A tyrosine on a loop, just past the end of a short helix, is the landmark of our site. The target is a NAC domain-containing protein from the Panicoideae grasses, and the binder is a helical miniprotein of 94 residues.

Here is the target: MATLAADTPQPDDPAPTPSDDRLLSFLRLKLGGEALPAAAGAHFHDCDIYAADPATLTAGYLPALERKGEGYSWFFFTFVRPKSSTDSRKKRMVGGGAGTWHSERAPRAVLDGEGNCVGHTQYFSYKRKTGKSCSERTDWYMVEFTDGQEGDHDRIHGGEPVLVLCKIYKAHSDSGLNQRRRRV

And here is the starting binder: MSEEEREELEEMLEEIRRIIEALEEAPPGDEEEAQELAPMIGFFNRLIDAIRAFAREIREGELSPEEARALREQLREALRIKRENFEEFMRRAR

The predicted pose of the binder on its target:
């Protein structure tokens, strides 16, 4: 198992991206019908992310930087729907079949400062459909934040769409970070 | 917020309004230009909203100096990048 823990940055970094715990607090405000703080709210959008591919979607929305020098992220509140009335699995298809958000790993709990689970994250990559049976991997990724302590994270029971918060970003591919991209 | 900083935000807002007006009056051209136009207008309208929200939070003391600096730089950068996109679009749409 590979550890992906990054070292903590120094306190001086401008951190426009809130922590996972803070992001879940924004989701809870939204679920309760309350507004986000005004400056933060201008960077958190209400949008059906399943209506268009991520490049098209993000072109019209204001991003927030994740960290200094790391590139742009977009934050969207969106509804996740079941695939059908008889299939409760979450629908991940985009634009009637233009592509799909594919889960990369099992959901992970988000803990607050006291160790209590305050929600979950799930990690996705976007694959664009290129032919009848062909898809290609893109550089677009998404982290889905869900409120709640339990339940089947792959399904929506009861049939009602579920409001979630999605962070969408493109993998940093600029040479400014001097990371060897082709270590494969 | 200093008077110079307030004036900068007002100048950004005025520039963005002029950009939106120009985009709304541009002939849309072909399908590719039409697909490019609406998201660009949407972006600039959202940037106006973000600048206004930022100014309000500064006046109300809702931001630390570090947060204010980061958000101001983010707004400047967003405008810089999209101004270049706007200028390129207008050159092609002639």
């Amino acid at each position: 198992m590979a550890t992906l823990a990054a070292d903590t940055p120094q306190p001086d970094d401008p951190a426009p991206t809130p922590s996972d715990d803070r992001l879940l607090s924004f989701l809870r405000l939204k679920l309760g019908g309350e507004a986000l703080p005004a400056a933060a709210g201008a960077h958190f959008h209400d949008c059906d992310i399943y209506a268009a591919d991520p490049a098209t979607l993000t072109a019209g929305y204001l991003p927030a930087l994740e960290r200094k020098g790391e590139g742009y992220s977009w934050f969207f509140f969106t509804f996740v729907r079941p695939k059908s009335s008889t299939d409760s699995r979450k629908k991940r298809m985009v634009g009637g079949g233009a592509g799909t958000w594919h889960s990369e790993r099992a959901p992970r709990a988000v803990l607050d400062g006291e160790g209590n689970c305050v929600g979950h994250t799930q990690y996705f990559s976007y694959k664009r459909k290129t032919g009848k049976s062909c898809s290609e991997r893109t550089d677009w990724y998404m982290v889905e934040f869900t409120d709640g302590q339990e339940g089947d994270h792959d399904r929506i029971h009861g049939g009602e769409p579920v409001l979630v918060l999605c962070k969408i970003y493109k993998a940093h591919s600029d040479s400014g970070l001097n990371q060897r991209r082709r270590r494969v | 917020m200093s008077e110079e900083e307030r004036e900068e935000l007002e100048e950004m807002l005025e520039e963005i309004r002029r950009i939106i007006e120009a985009l709304e009056e541009a002939p849309p051209g072909d399908e590719e230009e039409a697909q490019e136009l609406a998201p660009m207008i949407g972006f600039f309208n959202r940037l106006i909203d973000a600048i206004r929200a930022f100014a309000r939070e500064i006046r109300e003391g809702e931001l630390s100096p570090e947060e204010a600096r980061a958000l101001r730089e983010q707004l400047r950068e967003a405008l810089r990048i999209k101004r270049e996109n706007f200028e390129e679009f207008m050159r092609r749409a002639r």

Every structure and outcome here is computed, so even a believable effect on binding remains unmeasured.

That tyrosine is Y61. From the binder's second helix, R46 lies against it and hydrogen-bonds to both Y61 and the backbone of target G60. Binder F43 covers the target from G60 to P63, and L47 meets L62. On the flanks, binder P39 rests on target A59, while A53 and E57 reach target A38, E57 with hydrogen bonds to the backbone there. From the third helix, I81 touches target Y72. Each candidate is compared with the best design so far, the parent sequence.

We begin with A70→S/K82→E, and the modelled interaction gets much weaker. Binder A70 has no steady contact and K82 only grazes target A59, yet the candidate finds no reliable pose. The charge reversal may matter, but these sparse contacts don't explain the loss.

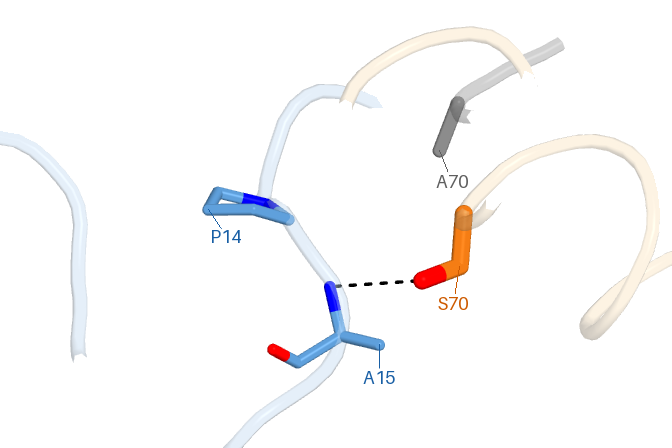
A70→S near target P14 and A15, with the old side chain gray, the new one orange and the target's residues blue. The close-ups each come from a single predicted structure, whose polar contacts are dashed; the text goes by what most predictions agree on, which may be fewer bonds.

With E73→F, the modelled interface improves greatly. The glutamate has no lasting partner, whereas the phenylalanine lies against target D12, P14 and L65. Proline and leucine offer nonpolar surfaces, which probably suit a ring better than a carboxylate. Binder L63, E67 and A70 also pick up contacts, with target A38, A39 and A15 respectively. This becomes the parent sequence.

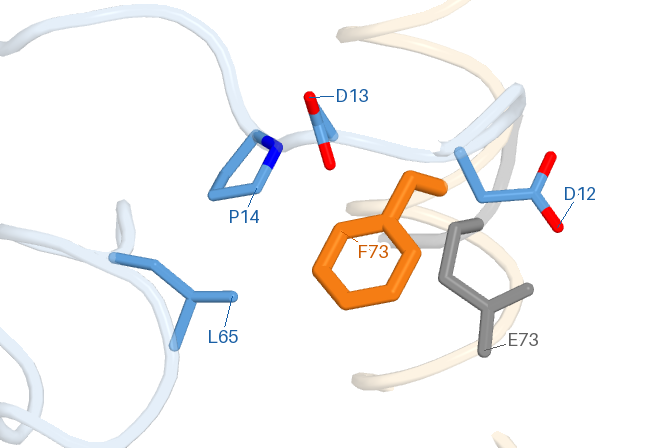
E73→F with target D12, D13, P14 and L65.

R46→V/E77→N is predicted to bind far more weakly, with no dependable placement on the target. Valine has neither the reach nor the polar tip that arginine uses at target G60 and Y61. Since binder E77 has no steady contact, suspicion falls on position 46, though the pair cannot prove it.

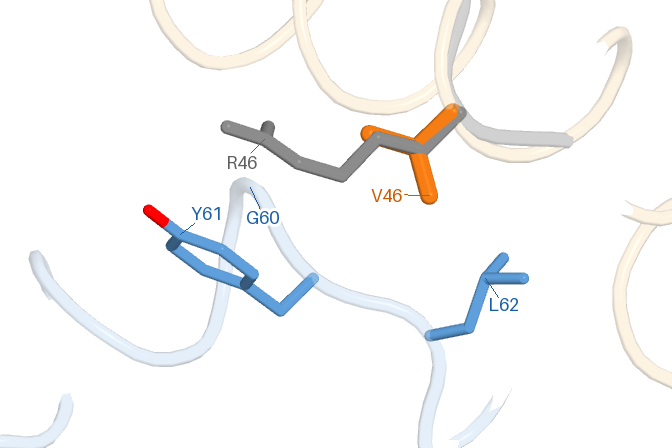
R46→V, laid onto the earlier design's pose, with target G60, Y61 and L62.

For P39→F/E57→D, the predicted effect is strongly negative. The phenylalanine meets target T56 instead of A59, while the shorter acid at 57 still touches target A38. The ring may be too bulky for proline's place, but either substitution could contribute.

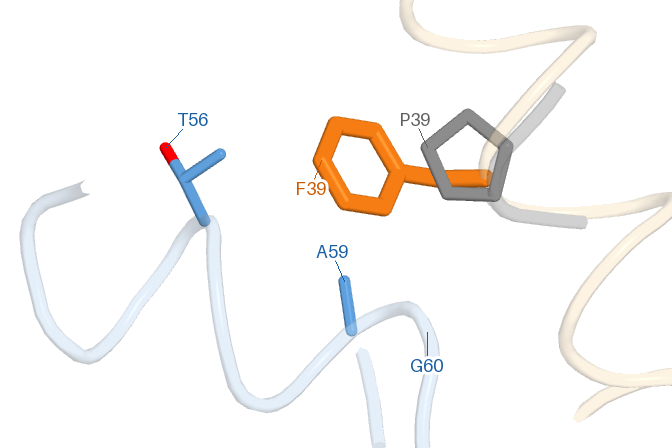
P39→F with target T56, A59 and G60.

P39→I/R46→H underperforms badly in silico. With no trustworthy pose, we cannot say what replaces proline's contact with target A59. Histidine can form hydrogen bonds, but it may be too short to reproduce arginine's at G60 and Y61.

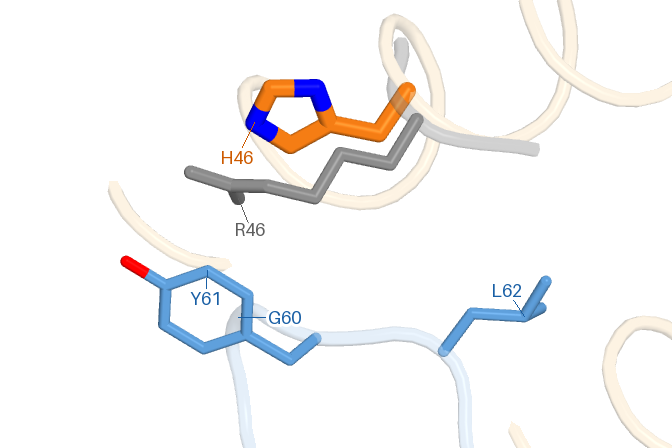
R46→H with target G60, Y61 and L62.

Now P39→S alone: the modelled interface deteriorates sharply. Serine still touches target A59, but the binder shifts its pose. Proline's rigidity might help position this particular parent sequence; the contact itself doesn't account for the drop.

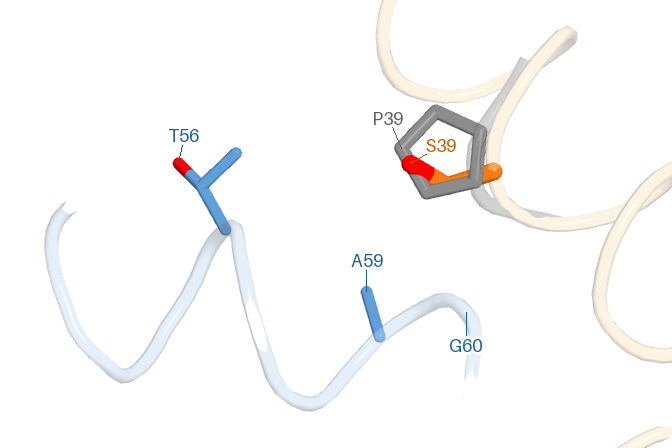
P39→S with target T56, A59 and G60.

R46→W is predicted to bind much more weakly, and the pose becomes uncertain. This time the arginine is the only residue replaced. Tryptophan offers plenty of surface for target Y61, so the likely requirement is more specific: a long, flexible side chain that donates hydrogen bonds from its tip.

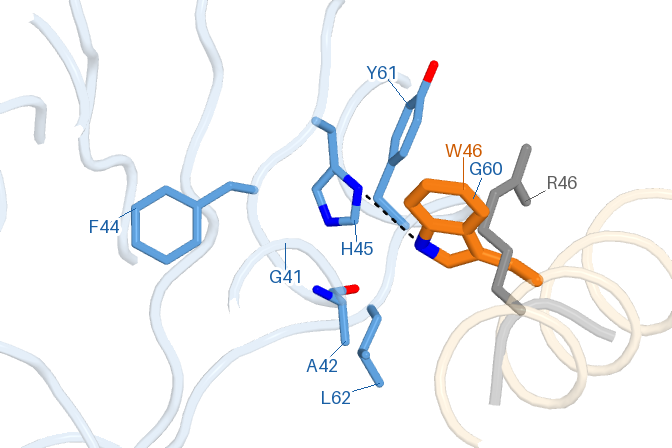
R46→W with nearby target residues, including A42, H45, G60, Y61 and L62.

With G42→A/E84→P, the modelled interaction gets stronger. Alanine brushes target G60 just as glycine does, and neither residue at 84 holds a contact, so the interface offers no clear explanation. Alanine generally stabilizes a helix relative to glycine, but we cannot separate that from the proline's effect. Both substitutions enter the parent sequence.

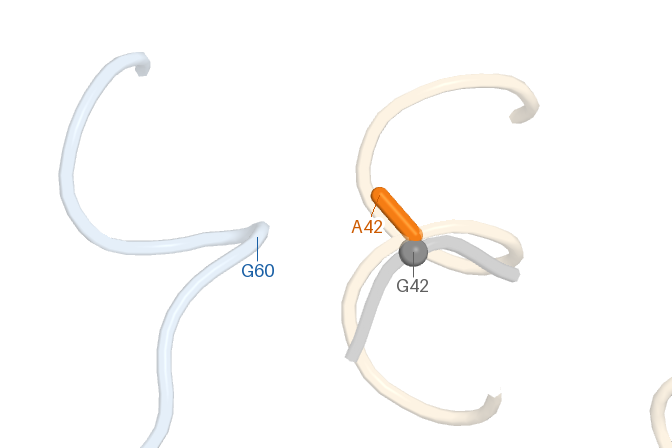
G42→A beside target G60.

The predicted effect of F43→M/Q74→L is large and negative. Methionine reaches target A59, G60 and Y61 but gives up L62 and P63. Binder Q74 hydrogen-bonds to target H43 and the backbone of L65; leucine keeps the packing and adds A15, but cannot make those bonds. Binder K82 also loses the hydrogen bond it now makes to the backbone of target A59. Lost aromatic coverage and lost polar contacts are both plausible causes.

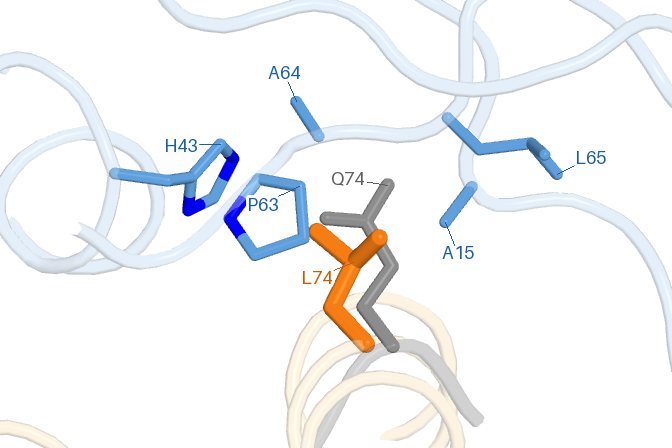
Q74→L with target A15, H43, P63, A64 and L65.

R46→F/K82→R does far worse than the parent sequence in silico, yielding no convincing pose. Phenylalanine cannot supply the hydrogen bonds to target G60 and Y61, which fits the other replacements at 46. Exchanging binder K82 preserves the charge, though it could also disturb the bond to target A59.

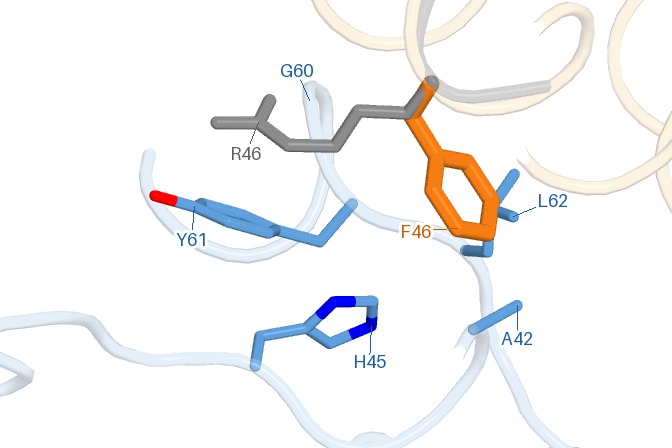
R46→F, laid onto the earlier design's pose, with target A42, H45, G60, Y61 and L62.

E67→D/F73→H leaves the modelled interaction essentially unchanged. Aspartate keeps the contact with target A39, and histidine stays on L65 while letting go of P14. A smaller, more polar ring seems acceptable here, but the parent sequence stays as it is.

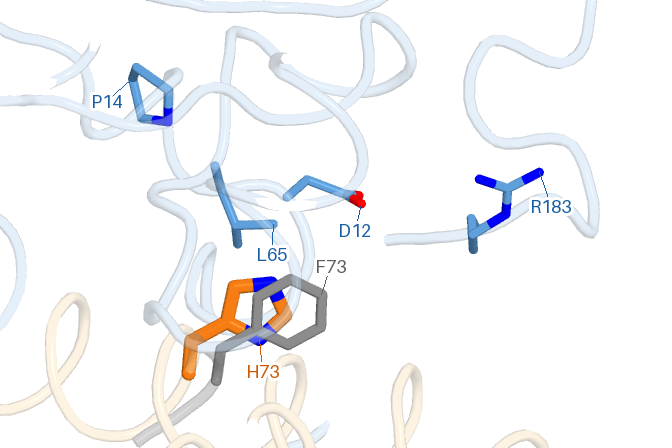
F73→H with target D12, P14, L65 and R183.

For R80→K, the predicted effect is neutral. Arginine only skims target Y72, and lysine makes no steady contact. Nearby contacts reshuffle: binder I81 takes over target P63 from F43, R83 replaces K82 at the backbone of A59, and E77 loses a hydrogen bond to Y72. These exchanges may cancel out, and we keep the arginine.

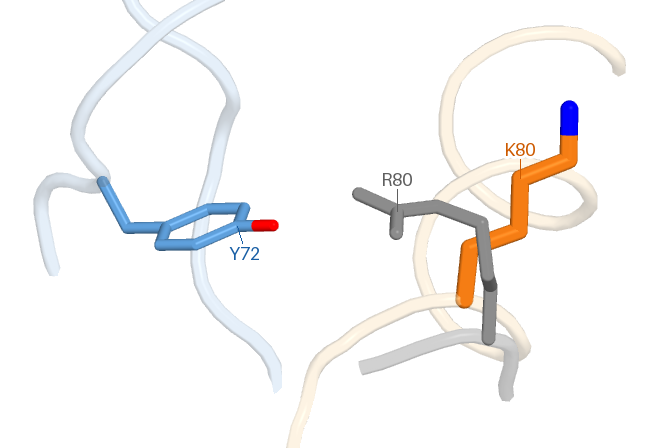
R80→K near target Y72.

E57→M/F73→Y is predicted to bind about as tightly as the parent sequence. Methionine touches target A38 as glutamate does, suggesting that the charge is dispensable. Tyrosine retains target P14 and L65 and reaches D12, while a few contacts elsewhere come and go. Again a ring serves at 73, but neither substitution is carried forward.

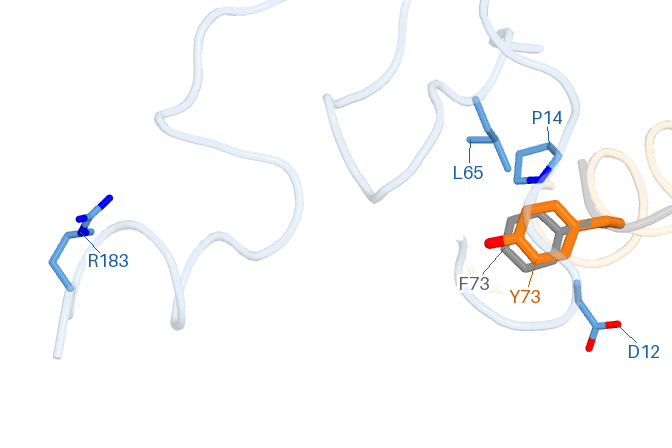
F73→Y with target D12, P14, L65 and R183.

With P39→S/R69→E, the modelled interface holds level. Serine stays on target A59, binder Q35 gains T56, and position 69 has no steady contact either way. The serine that was so costly earlier is tolerated here, perhaps because of the substitutions at 42 and 84, perhaps because of E69. The parent sequence is unchanged.

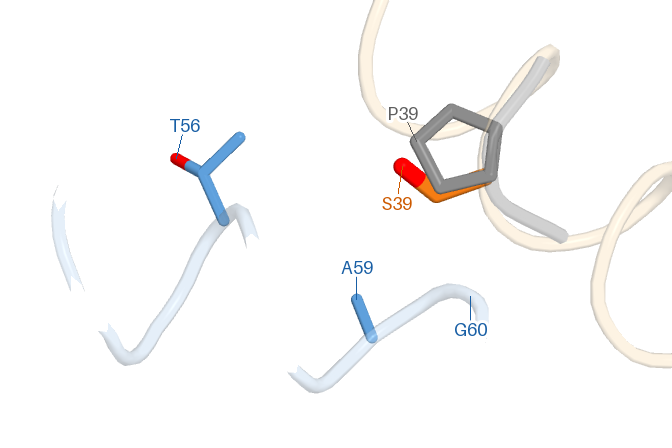
P39→S with target T56, A59 and G60.

L71→W/R80→F underperforms in silico. Tryptophan settles against target A39, A40 and H43, where leucine makes at most glancing contact, and phenylalanine at 80 finds no lasting partner. The pose moves: binder R46, A53 and E57 gain contacts, but L63 and E67 lose their hold on the target's A38–A39 patch. The added bulk may displace as much as it adds.

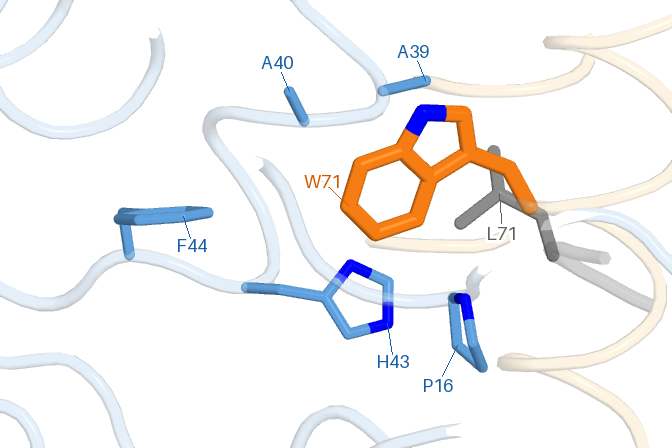
L71→W with target P16, A39, A40, H43 and F44.

P39→S/A78→N is predicted to bind more tightly. Serine again sits on target A59. Where binder A78 hardly reaches target L62, asparagine rests against it and hydrogen-bonds to H43 and the backbone of P63. Binder Q35 gains target T56, and R46 gains L62. The amide is the likeliest source of the improvement, although it is never tried alone. We keep both substitutions.

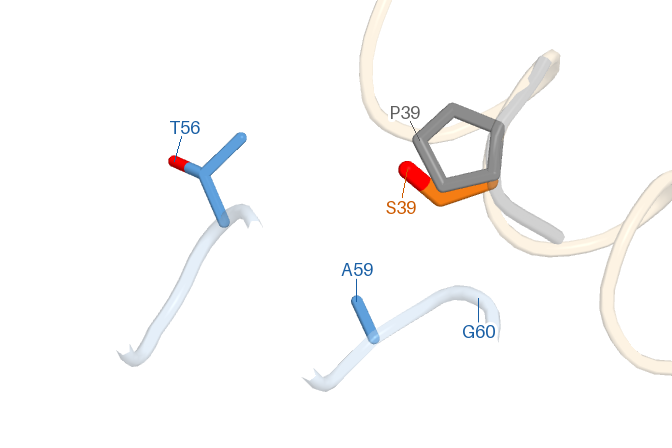
P39→S with target T56, A59 and G60.

That candidate is the best overall. It carries P39→S/G42→A/E73→F/A78→N/E84→P, and its confidently modelled interface is predicted to be far stronger than the starting one.

Its sequence is: MSEEEREELEEMLEEIRRIIEALEEAPPGDEEEAQELASMIAFFNRLIDAIRAFAREIREGELSPEEARALRFQLRENLRIKRPNFEEFMRRAR

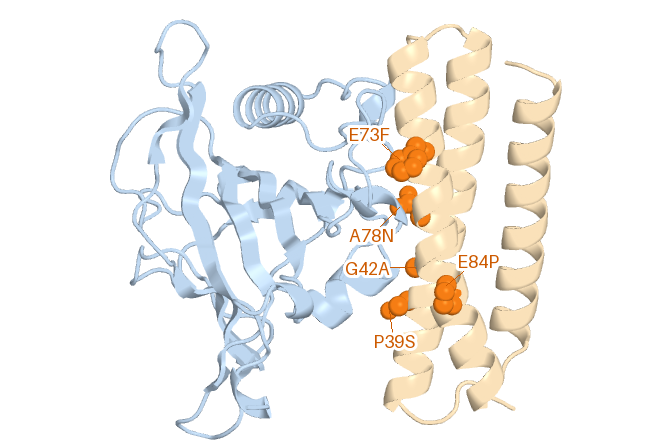
The whole final complex, with the target pale blue, the binder pale orange and the side chains that differ from the start as orange spheres.

So what does this target want? The predictions favor arginine at binder position 46, bonded to target G60 and Y61, with phenylalanine at 43 and leucine at 47 covering the neighboring loop. At 73 they favor a ring against target L65, with phenylalanine, tyrosine and histidine all serving. Amides at 74 and 78 appear to suit the backbone of target L65 and P63 and the side chain of H43, and lysine at 82 supplies a bond to the backbone of A59, though these preferences rest on paired substitutions.

At the edges, binder 57, 63 and 67 cover target A38 and A39, I81 meets Y72, and position 39 seems to want a small residue whose success depends on the surrounding sequence. The predictions argue most firmly against replacing R46. More tentatively, they warn against bulk at 39 or 71, a negative charge at 82, and trading away the ring at 43 or the amide at 74.